The starting design was a 79-residue minibinder against a thiol reductase thioredoxin from Flavobacteriales. All structures and binding effects described here were computed, and none was measured.

Target: MSKFGQLIDGTNPLLLVFYNEVDKVSSSMHPILKDVAATMGDSAKVIKINVDKNLKLAEALRVKALPTLMIYKDGEMLWRQSGEQDANTLVGLIKDHVA

Starting design: NNLKNLSEEEKKEIEEEFRAIFGSNPPVSPSFAKFLYNIFVDYFERNRLSKEERLEFYREILSEFLSEEEVEKLFKNLQ

Structure prediction before any mutation:
């Protein structure tokens, strides 16, 4: 089982964030995502995906704008939105899906 | 029918391909298989691909998540 497959299989939500190094808004999400990860601890996983290294996955998931954020649980997408988000908003969204 | 825009022949081919990937002995868990299945179905509904193009798409997506050995094992079942 790959590392990413193990993250999808967890009972806790997974926050996926699509970015690239050129788009400054998406790269500025790094400290925000760091805060989300620290706040959630073991209750959620946060993964950043560089679209330039994952072109087919980004295309398959219809990622057109950066950043694009998705919450997954049990293999299903529960929420998605493009554009910058602050840490408090993301923590609230994730907690709504921790159950 | 998740593959509504495809012919019955195309649907049968894709179903056989999915059975080879996600069948009785998949190298992935049920949750991860669900994640992949949803990606494949949605993409094929938007992009009408030949069999050769579908096989290349499977390889590209699976390679992002599975080792080369795991991918090669799956593709023996698709031959």
């Amino acid at each position: 089982m790959s590392k990413f497959g193990q993250l999808i299989d967890g009972t806790n939500p997974l926050l996926l964030v699509f970015y690239n190094e050129v788009d400054k808004v998406s790269s500025s999400m790094h400290p925000i995502l760091k805060d989300v990860a620290a706040t959630m601890g073991d209750s959620a996983k946060v993964i950043k995906i560089n679209v330039d290294k994952n072109l087919k996955l980004a295309e398959a998931l219809r990622v057109k704008a950066l950043p694009t954020l998705m919450i997954y649980k049990d293999g299903e997408m529960l929420w998605r939105q493009s554009g910058e988000q602050d840490a408090n908003t993301l923590v609230g969204l994730i907690k709504d899906h921790v159950a | 029918n998740n593959l509504k825009n495809l012919s019955e022949e195309e649907k049968k081919e894709i179903e056989e391909e999915f059975r080879a990937i996600f069948g009785s002995n998949p190298p992935v868990s049920p949750s991860f298989a669900k994640f992949l299945y949803n990606i494949f179905v949605d993409y094929f509904e938007r992009n009408r691909l030949s069999k050769e193009e579908r096989l290349e798409f499977y390889r590209e997506i699976l390679s992002e998540f599975l080792s080369e050995e795991e991918v090669e094992k799956l593709f023996k079942n698709l031959q």

The binder docked mainly through helices 2 and 3. From helix 2, Phe32 lay against target Phe4, Gly5 and Ile8, Phe35 against target Phe4, Ile8 and Tyr72, and Ile39 against target Leu61. Helix 3 ran along target Asn54, Lys56, Leu57 and Ala60. Salt bridges joined binder Lys34 to target Glu76 and binder Asp42 to target Arg62.

## Mutant 1

Ser29Thr, Phe32Gln and Phe35Glu were predicted to impair binding severely. No reliable pose emerged. Loop residue Ser29 had hydrogen-bonded to target Asp9, and both phenylalanines had covered target Phe4 and Ile8, a nonpolar surface probably ill suited to an amide and a carboxylate.

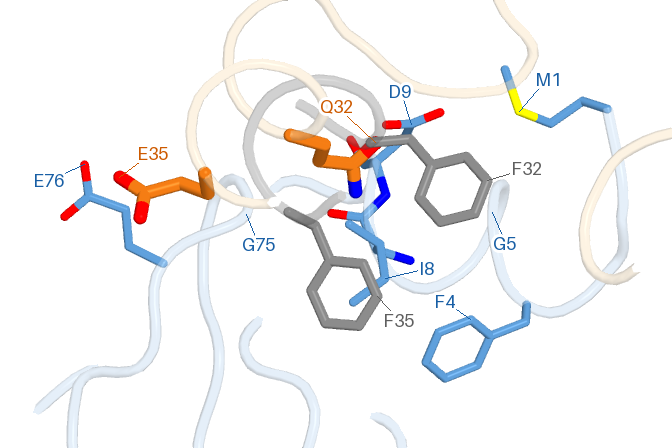
Phe35Glu and Phe32Gln overlaid on the earlier pose near target Phe4, Ile8 and Asp9, with old side chains gray, new ones orange and target residues blue. Each close-up shows one of several predicted models, with close polar atoms joined by dashes; some don't hold up in repeat predictions, and the text doesn't count them.

## Mutant 2

With Tyr43Thr, Arg46Tyr and Phe65Arg, predicted affinity fell sharply and the docking became uncertain. In helix 2, Tyr43 had hydrogen-bonded to target Glu59, and Arg46 to the target Ala60 backbone. Phe65, in helix 3, had touched target Phe4 and Leu57, where a charge would plausibly be costly.

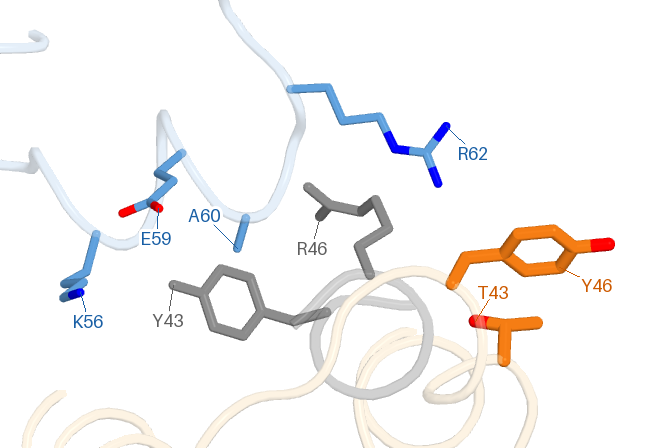
Arg46Tyr and Tyr43Thr overlaid on the earlier pose beside target Glu59, Ala60 and Arg62.

## Mutant 3

Arg46Trp, Phe57Asp and Phe65Tyr underperformed badly in silico, leaving no dependable pose. Aspartate removed a helix 3 ring from target Lys56 and Ala60, while tyrosine added a hydroxyl near hydrophobic target Phe4 and Leu57. These changes, or the bulky tryptophan, could each have contributed.

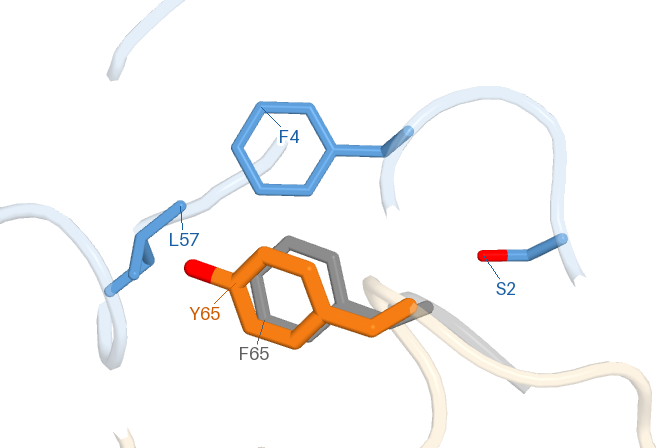
Phe65Tyr overlaid on the earlier pose near target Ser2, Phe4 and Leu57.

## Mutant 4

Phe32Asn with Asn38Leu gave a large predicted loss, and the binder could not be placed confidently. Asn38, in helix 2, had only grazed target Gly75, so the likelier cause was a short, polar asparagine failing to cover target Phe4 and Ile8.

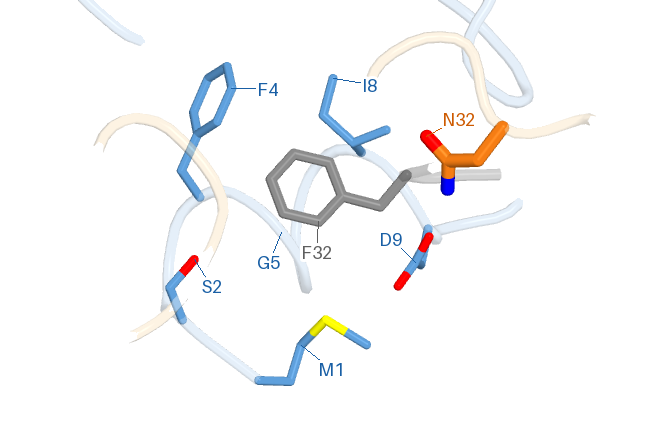
Phe32Asn overlaid on the earlier pose near target Phe4, Gly5 and Ile8.

## Mutant 5

Ser31Ile and Phe35Tyr were predicted to destabilize the complex greatly. The pose was unresolved. Isoleucine may have crowded target Asp9 and Asp74, where the small helix 2 serine had rested, or the tyrosine hydroxyl may have been buried without a partner.

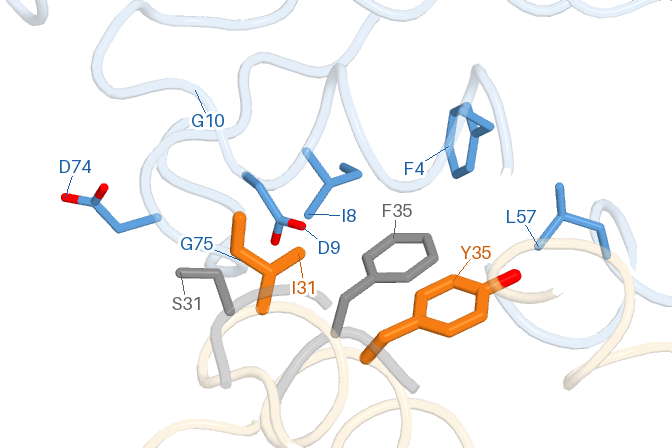
Phe35Tyr and Ser31Ile overlaid on the earlier pose near target Phe4, Ile8, Asp9 and Asp74.

## Mutant 6

Predicted affinity dropped steeply with Tyr43Pro and Leu66Pro, and no credible pose remained. Proline removed the tyrosine's contacts with target Glu59 and Ala60 and, lacking a backbone NH, probably distorted helix 2. Loop residue Leu66 had merely brushed target Ser2.

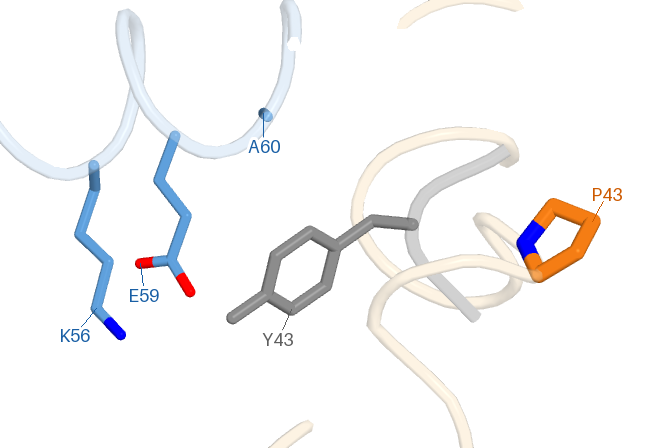
Tyr43Pro overlaid on the earlier pose beside target Lys56, Glu59 and Ala60.

## Mutant 7

Ser29Asp and Phe32Leu underperformed in silico. Asp29 lay against target Lys45 instead of Asp9, whose like charge may have repelled it. Leu32 left the target's Phe4 patch and only skimmed Leu14 and Ile47. Binder Phe35 reached target Leu61, but the salt bridge to target Glu76 was lost.

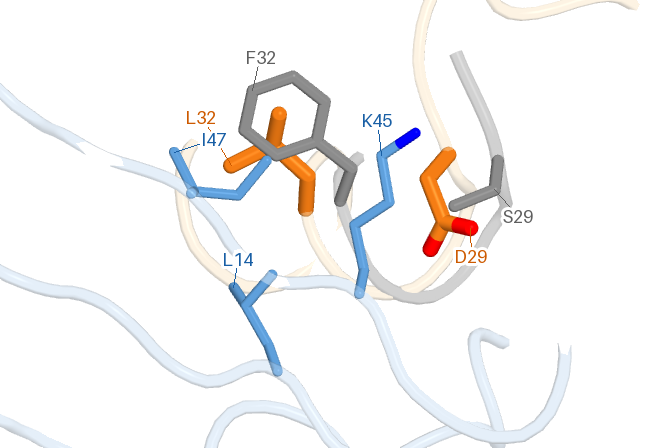
Phe32Leu and Ser29Asp near target Leu14, Lys45 and Ile47, with the old binder overlaid on the new pose.

## Mutant 8

Phe32Trp and Arg46Asp were predicted to impair binding. No trustworthy pose was found. Aspartate might have complemented target Arg62, but was probably too short to keep arginine's bond to the target Ala60 backbone, and tryptophan may have been too large against target Gly5.

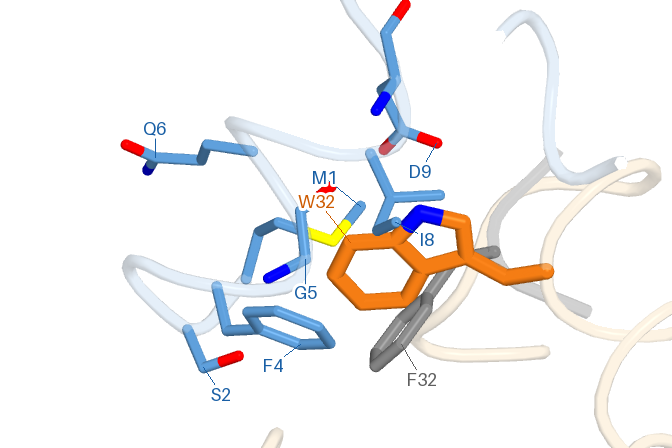
Phe32Trp overlaid on the earlier pose near target Phe4, Gly5 and Ile8.

## Mutant 9

Val28Phe, Phe32Lys and Leu49Lys produced a predicted loss. Loop positions 28 and 49 made no lasting target contact. Lys32 still touched target Ile8, hydrogen-bonded to the Gly5 backbone and formed a salt bridge with Asp9. These exposed polar contacts apparently did not replace the ring's packing against target Phe4.

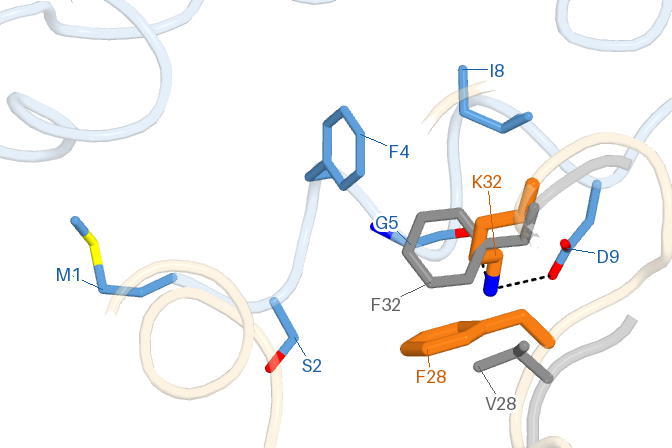
Phe32Lys and Val28Phe, shown with target Phe4, Gly5, Ile8 and Asp9.

## Mutant 10

Phe32Thr, Phe35Trp and Phe57Tyr lowered predicted affinity drastically. Without a reliable pose, the cause was unclear, although shrinking one ring and enlarging its neighbor plausibly spoiled the fit around target Phe4 and Ile8. The starting design remained the running best.

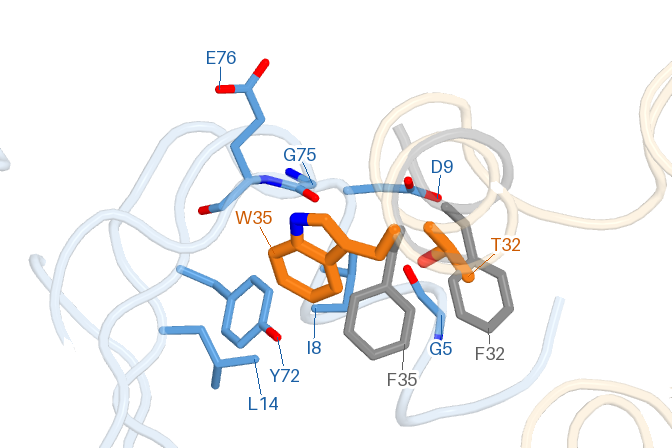
Phe35Trp and Phe32Thr overlaid on the earlier pose near target Gly5, Ile8 and Tyr72.

## Mutant 11

Lys11Arg and Phe65Leu were predicted to improve binding, and this mutant became the running best. Position 11, in helix 1, stayed off the interface. Leu65 kept the contacts with target Phe4 and Leu57, though not the backbone hydrogen bond to Ser2. Binder Glu64 gained hydrogen bonds to the backbone of target Leu55 and Lys56, suggesting that the smaller leucine let helix 3 settle closer.

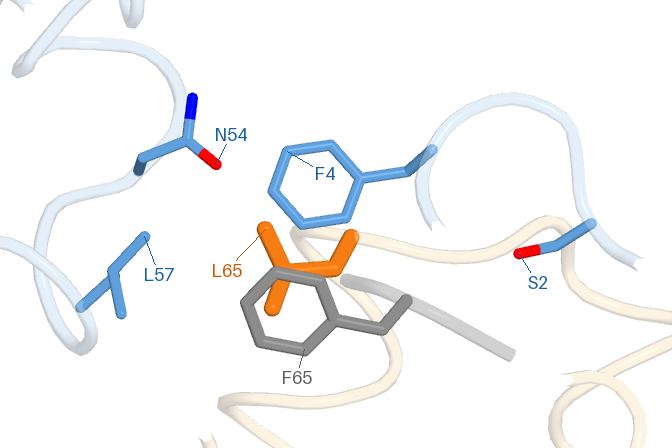
Phe65Leu beside target Ser2, Phe4, Asn54 and Leu57.

## Mutant 12

Phe35Met and Ile61Val were predicted to destabilize the complex relative to the running best, in which Phe35 lay against target Leu16 and Tyr72. Met35 touched target Phe4, Ile8, Tyr72 and Gly75, but a flexible chain may fill this site less well than a ring. In helix 3, Val61 kept target Lys56 and lost Leu57, while binder Ser31 lost target Asp74.

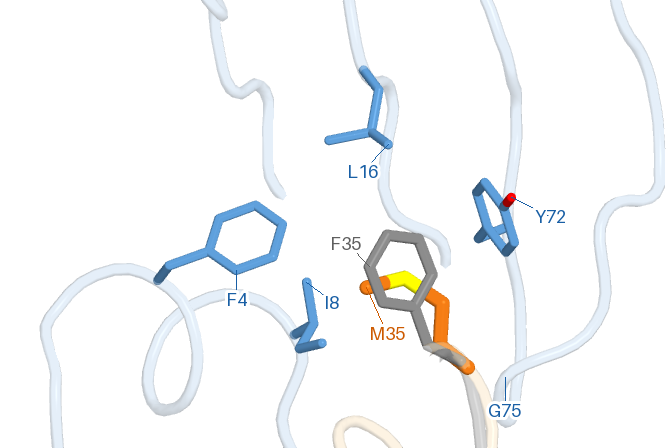
Phe35Met among target Phe4, Ile8, Leu16, Tyr72 and Gly75.

## Mutant 13

Asn1Ser, Leu49Gly and Ile61Val outperformed the running best in silico, and all three were carried forward. Neither loop position, 1 or 49, engaged the target. Val61 again gave up target Leu57, which binder Phe35 now reached in place of Leu16, perhaps using the freed space. Binder Phe57 gained target Glu59 and Ala60, while Tyr43 lost Glu59. No single mutation could be credited, but valine was evidently tolerated, casting suspicion on Met35 in the preceding mutant.

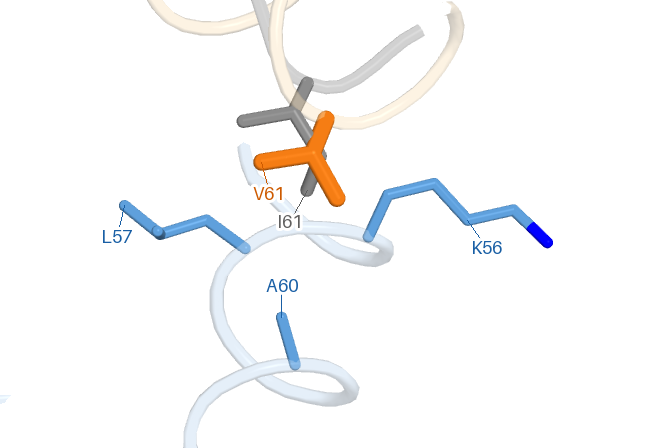
Ile61Val beside target Lys56, Leu57 and Ala60.

## Mutant 14

Predicted affinity fell with Asn2Ser, Asn5Gly and Phe35Met. The first two lay in a loop with little target contact. Met35 touched target Tyr72 and Gly75, abandoning Phe4, Ile8 and Leu57. New hydrogen bonds from binder Lys34 and Asn38 to the target backbone apparently could not offset that lost hydrophobic packing.

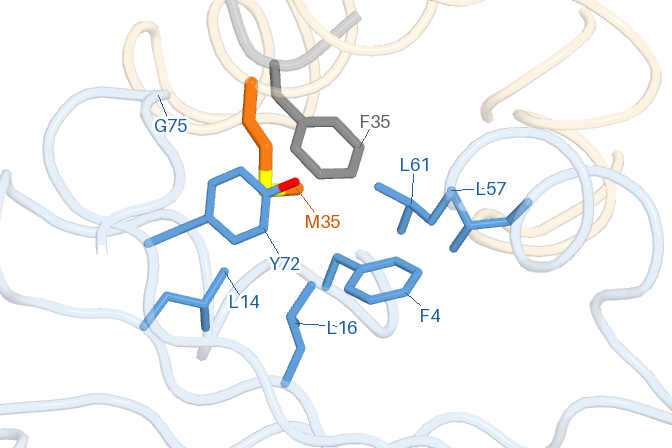
Phe35Met shown with target Phe4, Leu57, Tyr72 and Gly75.

## Mutant 15

Phe32Tyr, Glu64Ser and Leu66His brought a large predicted loss. Tyr32 kept the same target neighbors as phenylalanine, and His66 rested against target Ser2. Ser64, however, lost glutamate's hydrogen bonds to the backbone of target Leu55, Lys56 and Leu57. Because acidic side chains suit the free NH groups at a helix start, losing such a cap was a plausible cause. Binder Arg46 also lost its bond to target Ala60.

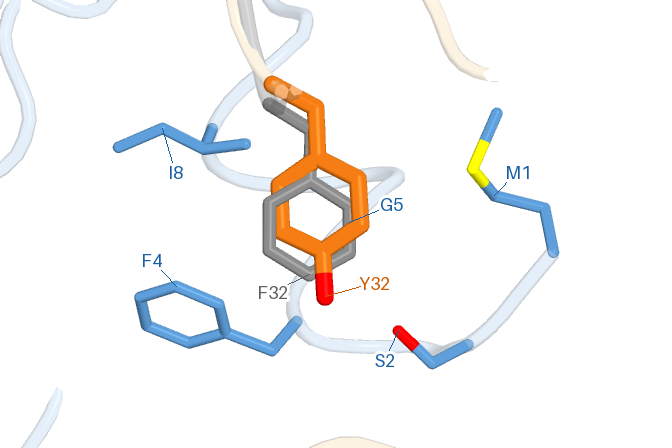
Phe32Tyr beside target Phe4, Gly5 and Ile8.

## Mutant 16

Arg46His, Leu65Arg and Leu66Arg were predicted to impair binding severely. The binder adopted a different pose, with His46 and Arg66 off the target and Arg65 only grazing target Ile47 and Lys48. As in mutant 2, arginine appeared unsuited to target Phe4 and Leu57, although both mutants also replaced Arg46.

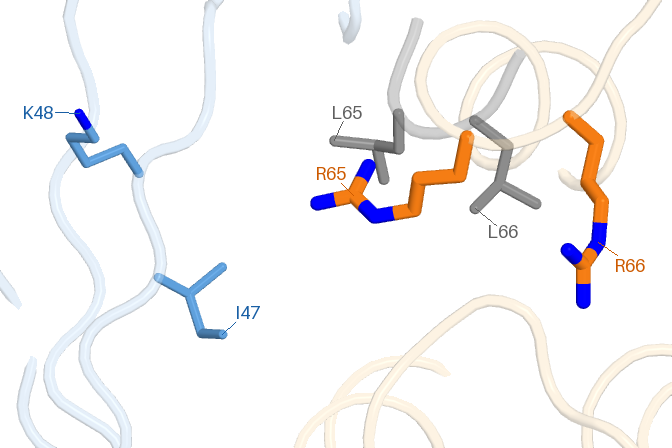
Leu65Arg and Leu66Arg near target Ile47 and Lys48, with the old binder overlaid on the new pose.

## Final design

Mutant 13 was the overall best, carrying Asn1Ser, Lys11Arg, Leu49Gly, Ile61Val and Phe65Leu. It far outperformed the starting design in silico, with a confidently predicted interface.

Final design: SNLKNLSEEERKEIEEEFRAIFGSNPPVSPSFAKFLYNIFVDYFERNRGSKEERLEFYREVLSELLSEEEVEKLFKNLQ

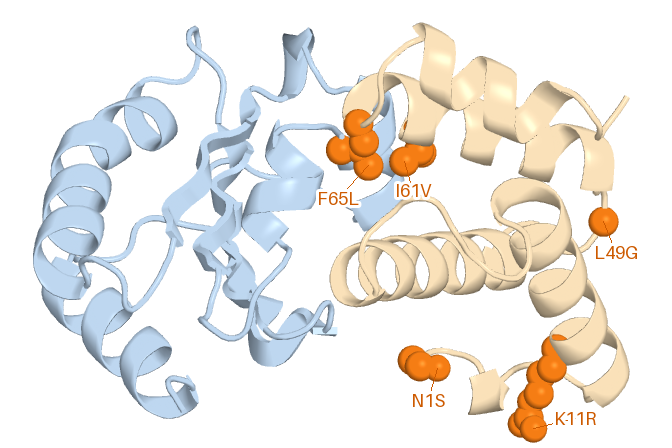
The final complex, with the target pale blue, the binder pale orange and side chains differing from the start as orange spheres.

The predictions favored nonpolar coverage of target Phe4, Ile8, Leu57 and Tyr72, supplied by phenylalanines at binder positions 32 and 35 and leucine at 65. Around this core, they favored Glu64 bonding to the target backbone at residues 55–57, Arg46 reaching the target Ala60 backbone, and Phe57 against target Glu59 and Ala60. Valine sufficed at binder position 61, and the final design retained the salt bridges from Lys34 and Asp42 to target Glu76 and Arg62.

Every mutant that replaced Phe32, Phe35 or Arg46 underperformed, although none changed just one residue. The predictions argued against charged or polar groups on the hydrophobic patch, larger rings at 32 or 35, methionine at 35, a short side chain at 64 and proline within helix 2.